The starting design is an antibody Fv directed at a YhcH/YjgK/YiaL family protein from Streptococcus.

Target sequence: MEFYPSIDHANKHVLLDLIKPILADLDLLNLETGMHPVNDDLYFNVIQYESTIEDQRVWESHRREYDVHYIISGEERIYHNFLNQMSLGNYDTESDWQEMTGQKASELVLLPGNVLIFDKEDAHKTGLKVTDSVMIKKIVFKIAM

Starting design: VH: EVKLLESGPGLVAPSESLSITCTISGFDVLITAVSWIRQPPGKGLEWLGVILILDIKYFNSLFKSRLSITRDNSKSQVFLEMDSLQTDDTAMYYCAKMNRHRVLNYWGQGTSVTVSS VL: EIVMTQSPKFMSTSIGDRVNITCKATQNIDKDLTWYQQKPGQSPQALIFLASKRNTGVPARFTGSGSGTDFTLTINNVKSEDLADYFCLQGNSDVQTFGSGTKLEIK

In silico complex, binder last:
Amino acid sequence: MEFYPSIDHANKHVLLDLIKPILADLDLLNLETGMHPVNDDLYFNVIQYESTIEDQRVWESHRREYDVHYIISGEERIYHNFLNQMSLGNYDTESDWQEMTGQKASELVLLPGNVLIFDKEDAHKTGLKVTDSVMIKKIVFKIAM
Amino acid sequence: EVKLLESGPGLVAPSESLSITCTISGFDVLITAVSWIRQPPGKGLEWLGVILILDIKYFNSLFKSRLSITRDNSKSQVFLEMDSLQTDDTAMYYCAKMNRHRVLNYWGQGTSVTVSS
Amino acid sequence: EIVMTQSPKFMSTSIGDRVNITCKATQNIDKDLTWYQQKPGQSPQALIFLASKRNTGVPARFTGSGSGTDFTLTINNVKSEDLADYFCLQGNSDVQTFGSGTKLEIK
């Protein structure tokens, strides 16, 4: 798991070098929700939802894609643990989505412009409120391993 | 349009090393997953290994002790090296771009390598 | 490593026939199977991925089925351009493995 205050704080990071020019070309104020394909190895999802309590969110990980989270607006609490500390559920090959149960080992609060990277060892529970439920708009880049 | 081109030595003496270059073009290829495959004459396909983004590598266990896969992103090139060649290493060698579903969607034309005295 | 057993090794067929080619895995690979076609003197090309999804530009007469350990490529209404070798490839493990191949000849 890697956490950066902005895209510009990552020096010579391969994943961030891929997404930086994409971010620079986006009109974030008018960016439509949904899936946005870029090429065979890279797409991003624009997601908008209200943050909520942990009982309404699920633990997940990905086996074949890196996640890079970029907060456009709002604030989001995210729980993290290492995959080997979790009890694995179903895996969906097509969506590359591994469900699981377990306890957090750490947590983060993401603010606008923050960047968070997950690899295949990073179990995460997203969409959590910090203090009050707020609307979150974010980009999740999916980068093929 | 993605294109891959293999460049190799053609003829290699027994016990010598093989070096093949895969050049990728027609795509902004700072990073791509590249697999190496070979095909002995009249035989099937053998998967050799892959180099993923962030230089994570996996190798076929039969070849792992003799293989090296590296890349140079500034040149859009991936390199296959194999040590201690024998006559049964004679094959067509391919590089292929692997997508997020682990499908080899783009293949080079292959380069023929003959191991002979 | 996962072994892929492909059958038949060789098949001779006529234009308009239906052909079935099978792959069997030594362990559950879910839907992580890709079928490749290699025409004479050419590099392989992907036909079917995720066991049943046609790759871009692949004719509808090619269909894939199965999950787990048993997979089938079906070619309906065989045409002369289908003369090729056919291979399955499992992608379930980080180390991928090909089936042994099927040579399809057209009478």

Every structure and effect described here is a structural model's prediction, plausible but unverified by experiment. Numbering is sequential along each chain; binder residues carry VH or VL, and the rest are the target's.

VH L52, VH I53 and VH L54 of CDR-H2 cover a hydrophobic patch formed by V14, L15, Y66 and M145, with VH L30 nearby on L18. In CDR-H3, VH K97 and VH R100 form salt bridges with D41 and E65, while VH R102 lies against the similarly charged R64. VL D32 pairs with R64, and VL K53 with E94. Each step mutates the template, meaning the best design so far.

## Step 1: VH I53W and VL D94Y

The way I see it, VH I53W with VL D94Y is a large loss for predicted binding. VH I53 sits against V14, L15, Y66 and M145 and shares a backbone hydrogen bond with M145, whereas VL D94 only grazes K120. The mutant cannot be placed reliably, so its contacts are unknown. Tryptophan may be too bulky for the patch, but the mutations are not tested separately. Neither is kept.

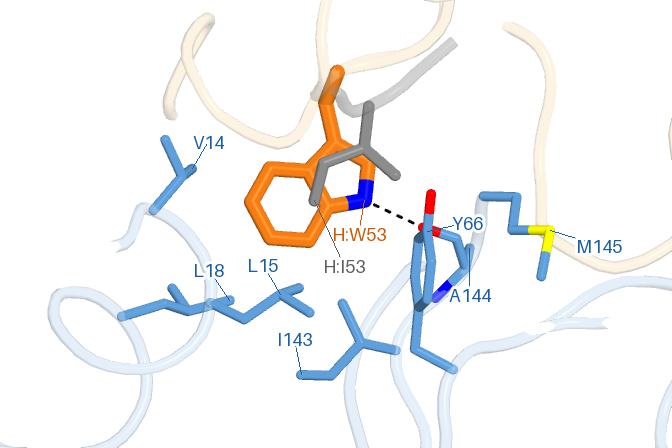
VH I53W beside V14, L15, Y66 and M145, with the old side chain gray, the new one orange and target residues blue. Throughout, dashed lines are the polar contacts of just the one model drawn; the text goes by what most predictions agree on, which may be fewer bonds.

## Step 2: VH A33R and VH R100Y

Predicted effect on affinity of VH A33R with VH R100Y: detrimental. VH A33 hardly reaches M145, while arginine packs there, pairs with D41 and bonds to the A144 backbone. VH Y100 trades Y43 and the E65 salt bridge for D40 and A144, and VH I53 slips off V14 and L15. The new contacts apparently fail to repay those losses, and the template stands.

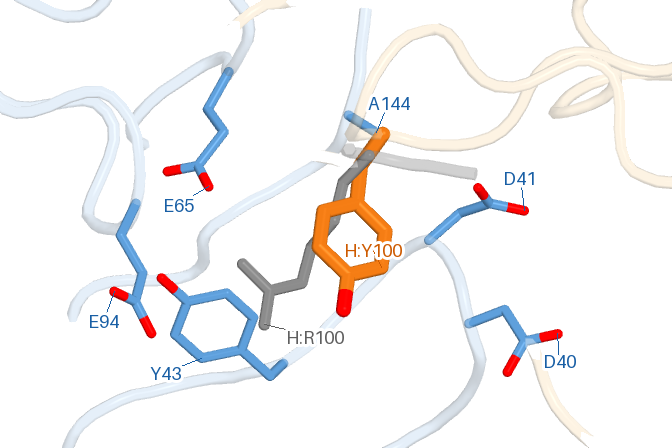
VH R100Y with D40, Y43, E65 and A144.

## Step 3: VL D30Y

Against the template, VL D30Y is logged as better in predicted binding. The aspartate only brushes T93, whereas the tyrosine rests against Y91. Burying one aromatic ring against another probably explains the gain, which belongs to this mutation alone. It joins the template.

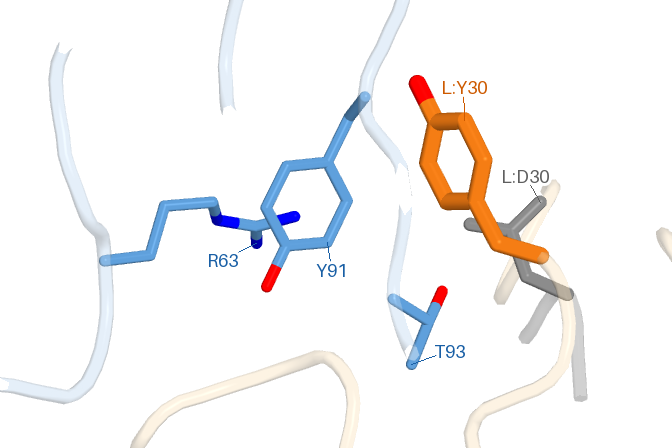
VL D30Y with R63, Y91 and T93.

## Step 4: VH T32S

As I read it, VH T32S is a non-event for predicted binding. Threonine makes marginal contact with D41, and serine hydrogen-bonds to it. Such a bond may earn little because it replaces bonds to water. The template keeps threonine.

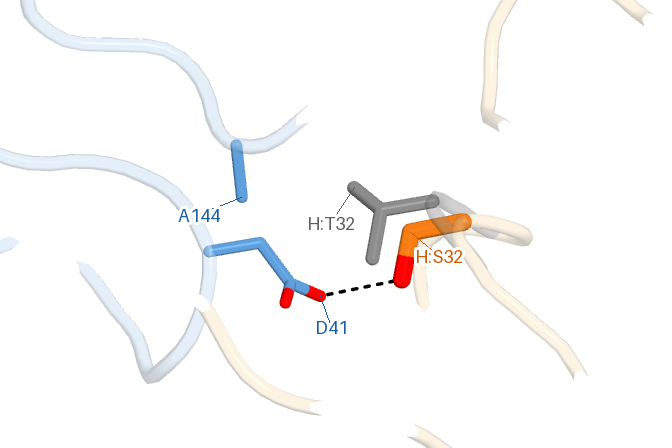
VH T32S near D41 and A144.

## Step 5: VH L52R and VH R100F

Expected effect on affinity of VH L52R with VH R100F: detrimental. VH R52 lies against M145 as the leucine does, but VH I53 loses its backbone bond there. VH F100 spreads over D40 to Y43 and K142 to A144, giving up the E65 salt bridge. An uncharged ring may suit this acidic neighbourhood poorly, although neither aromatic replacement of VH R100 is tested alone. Both mutations are dropped.

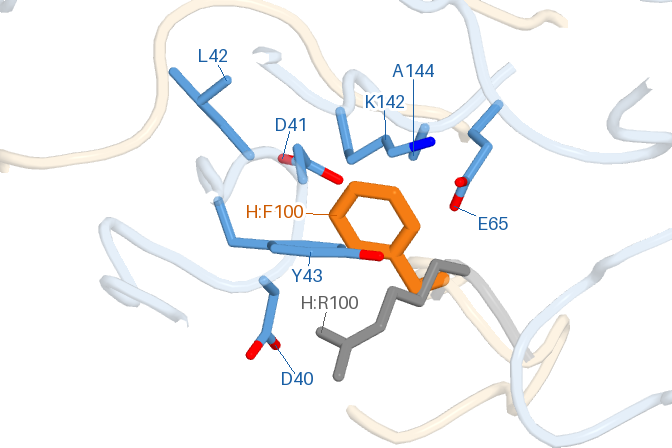
VH R100F among D40, D41, Y43, E65 and K142.

## Step 6: VL Y30F

VL Y30F is logged as equivalent to the template in modelled binding. Phenylalanine meets Y91 just as tyrosine does, suggesting that the ring does the work and the hydroxyl is dispensable. Tyrosine stays.

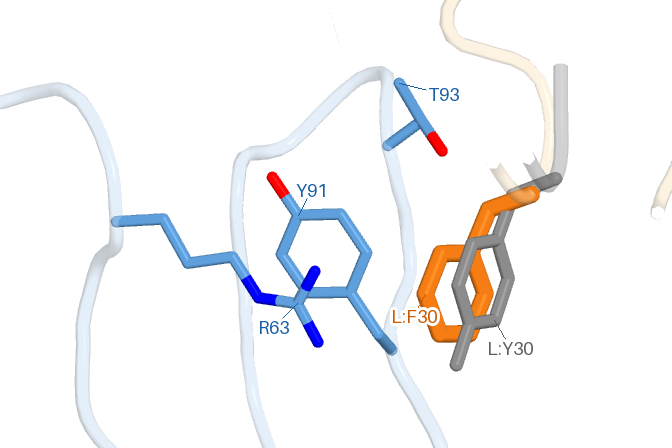
VL Y30F beside R63, Y91 and T93.

## Step 7: VH T32N and VH L54H

To my eye, VH T32N with VH L54H is a heavy loss for predicted binding. In the template, VH T32 skims D41 and VH L54 nestles against V14, L15 and Y66. No dependable binding arrangement emerges for the mutant. A polar histidine on that hydrophobic surface is my main suspect, though the asparagine could contribute. The template is unchanged.

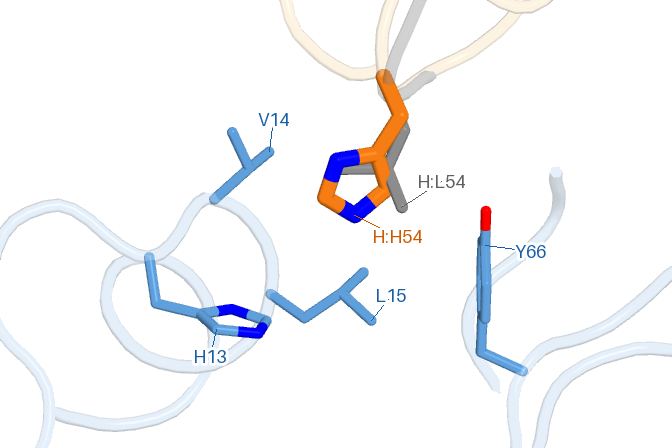
VH L54H with H13, V14, L15 and Y66.

## Step 8: VH T32S and VH L52K

Effect on affinity of VH T32S with VH L52K: none expected. Serine again bonds to D41. Lysine preserves the leucine's packing against M145 and adds a hydrogen bond to its backbone, while VH I53 loses both its own bond there and its contact with Y66. These changes may roughly cancel. Neither mutation is carried forward.

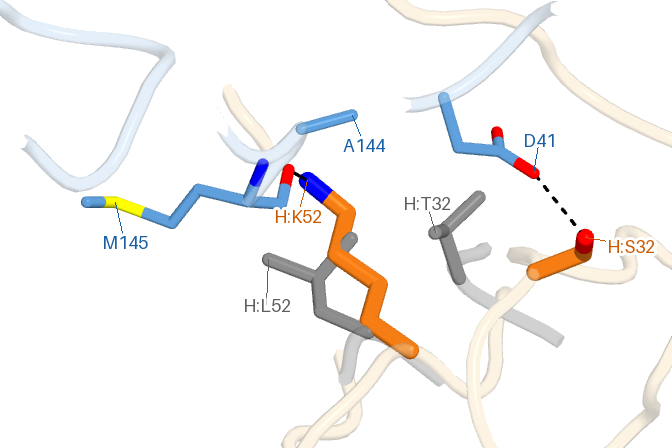
VH L52K and VH T32S with D41, A144 and M145.

## Step 9: VH I53K and VL G91V

VH I53K with VL G91V goes down as worse than the template in predicted binding. The lysine retains the M145 backbone bond but leaves V14 and Y66 for I143, A144 and a salt bridge with D41. VL V91 makes a backbone hydrogen bond to R64, which the glycine scarcely meets. Uncovering the hydrophobic patch plausibly outweighs these polar gains, though valine may share the blame. Both are set aside.

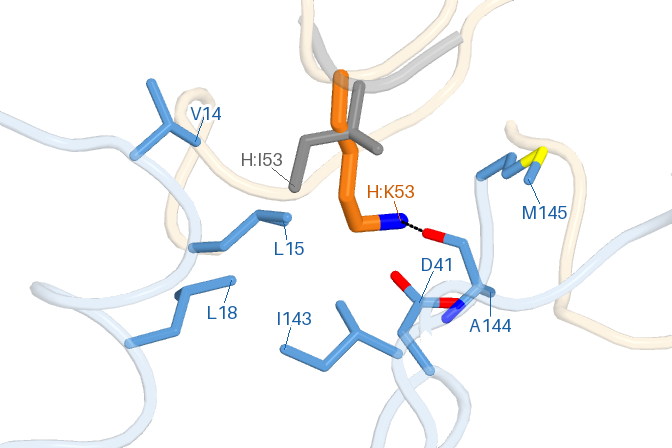
VH I53K among V14, D41, I143, A144 and M145.

## Step 10: VH F27Y and VH I31Y

The way I see it, VH F27Y with VH I31Y is a gain for predicted binding. Neither original residue has a lasting contact with the target. VH Y27 now hydrogen-bonds to N39 and D41, presumably through its added hydroxyl, and VH Y31 covers the helical residues V14 and L18. Either or both could supply the gain, which comes despite VH R100 losing its E65 salt bridge. Both enter the template.

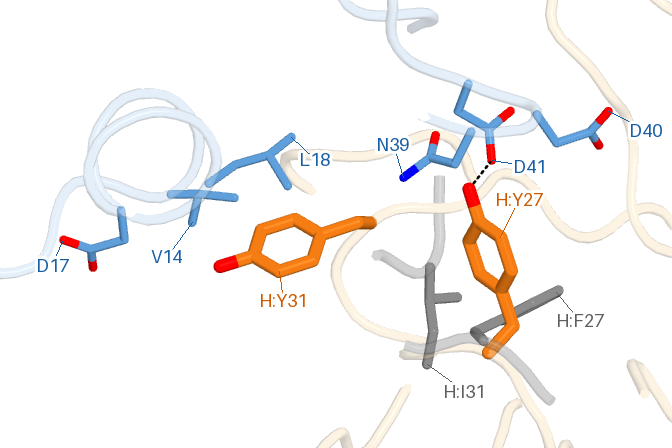
VH I31Y and VH F27Y with V14, L18, N39 and D41.

## Step 11: VH Y106H and VL G91L

Computed effect on affinity of VH Y106H with VL G91L: detrimental. Histidine gives up the tyrosine's faint contact with D40. In this template VL G91 has a backbone hydrogen bond to R64; with leucine only a glancing contact remains, and VL D32 comes off T93. Added bulk may shift the VL loops, but its effect is not isolated. Neither mutation is retained.

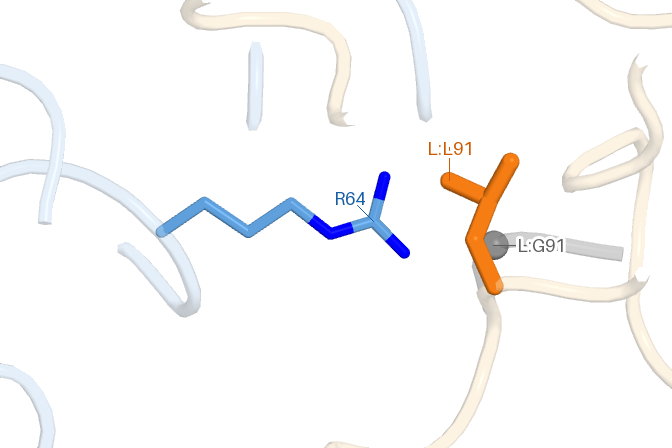
VL G91L beside R64.

## Step 12: VH Y58I and VL Y30W

VH Y58I with VL Y30W is logged as level with the template in predicted binding. Isoleucine forfeits the hydrogen bond from VH Y58 to K120, while tryptophan holds Y91 and extends to N90. A small loss may offset a small gain, or neither may matter. Both tyrosines remain.

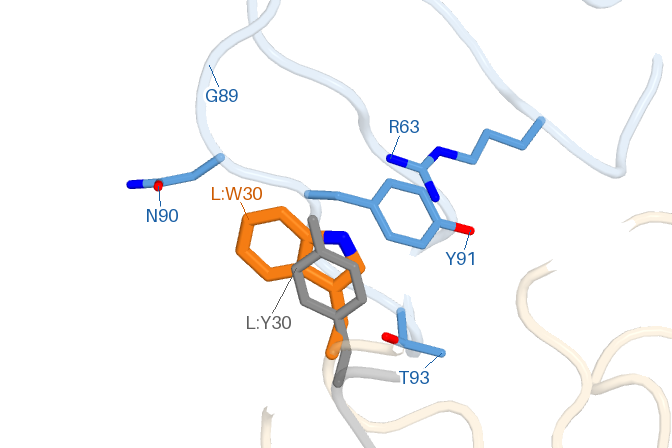
VL Y30W with G89, N90, Y91 and T93.

## Step 13: VH H101F and VL N92F

In my reading, VH H101F with VL N92F is a gain for modelled binding. VH F101, like the histidine, only skirts R64 and E94. VL N92 hardly engages R63 and R64, but VL F92 lies against R63 and Y91 and bonds to R63 through its backbone. VH R100 gains a backbone bond to R64, and VH R102 bonds to the R63 backbone while escaping its close charge repulsion with R64.

The direct contacts point to VL F92, yet VH F101 could be what repositions the flanking arginines. Both are carried forward.

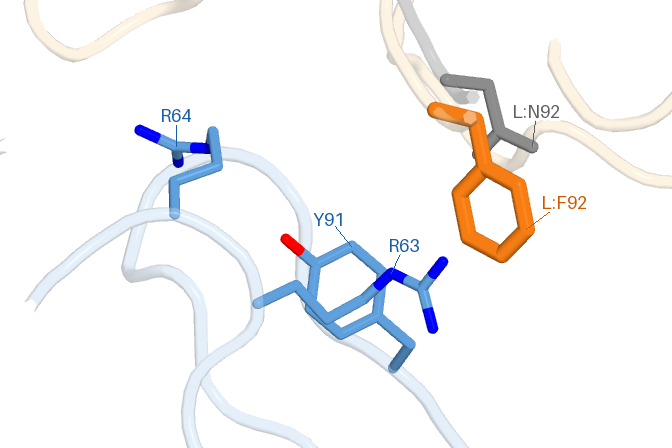
VL N92F with R63, R64 and Y91.

## Step 14: VH L30A

Effect on affinity of VH L30A: none expected. The leucine rests on V14 in this template, and alanine all but loses that contact. The packing may be redundant, since VH Y31 and CDR-H2 also cover V14. Leucine stays.

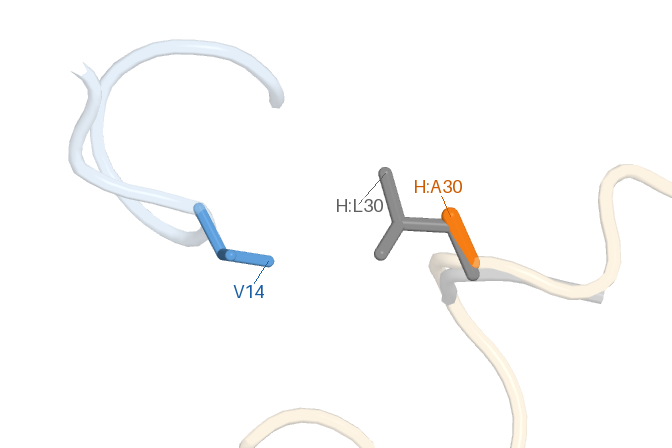
VH L30A beside V14.

## Step 15: VH Y58E and VH R102Q

VH Y58E with VH R102Q registers as equivalent to the template in predicted binding. Glutamate loses the tyrosine's bond to K120 and, despite its opposite charge, forms no stable pair with it. Glutamine stays against R64 but drops the bond to the R63 backbone, and VH R100 loses its bond to R64. The contacts do not explain why these losses cost so little. The template holds.

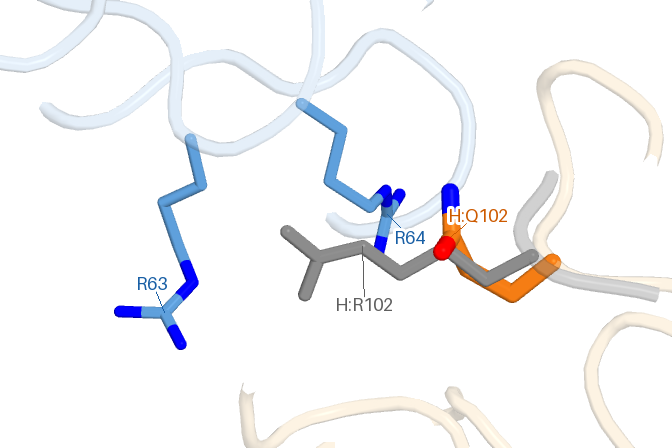
VH R102Q with R63 and R64.

## The resulting design

The best design is the template from step 13, carrying VH F27Y, VH I31Y, VH H101F, VL D30Y and VL N92F. It is predicted to bind far better than the start, and its interface is modelled with confidence.

Final design: VH: EVKLLESGPGLVAPSESLSITCTISGYDVLYTAVSWIRQPPGKGLEWLGVILILDIKYFNSLFKSRLSITRDNSKSQVFLEMDSLQTDDTAMYYCAKMNRFRVLNYWGQGTSVTVSS VL: EIVMTQSPKFMSTSIGDRVNITCKATQNIYKDLTWYQQKPGQSPQALIFLASKRNTGVPARFTGSGSGTDFTLTINNVKSEDLADYFCLQGFSDVQTFGSGTKLEIK

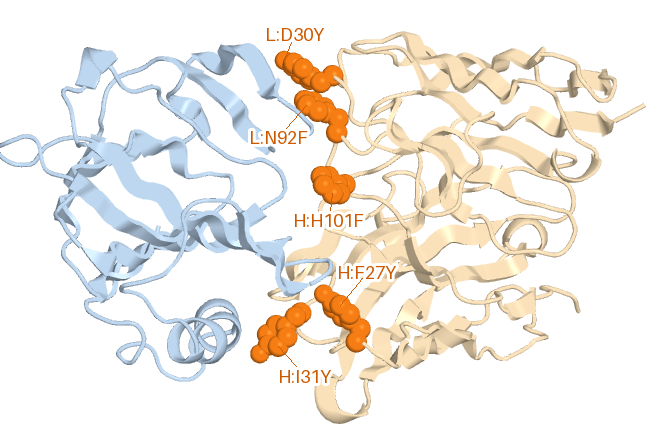
The whole final complex, with the target pale blue, the binder pale orange and side chains that differ from the start as orange spheres.

The predictions favor aliphatic side chains at VH 53 and VH 54 over the patch of V14, L15, Y66 and M145, with aromatic residues added where the starting design makes little contact. The clearest case is a ring at VL 30 against Y91, where tyrosine and phenylalanine serve alike. Paired mutations also support tyrosine at VH 31 on V14 and L18, tyrosine at VH 27 bonding to N39 and D41, and phenylalanine at VL 92 against R63 and Y91. The acidic residues appear to want positive partners: in the final model, VH K97 pairs with D40 and D41, VH R100 again with E65, and VL K53 with E94.

VH 30, VH 58 and VH 102 tolerate the replacements tried, and an extra hydrogen bond or salt bridge is no guarantee of improvement. On the evidence of paired mutations only, the predictions argue against bulk or charge at VH 53, a polar residue at VH 54, aromatics in place of VH R100, and larger side chains at VL G91.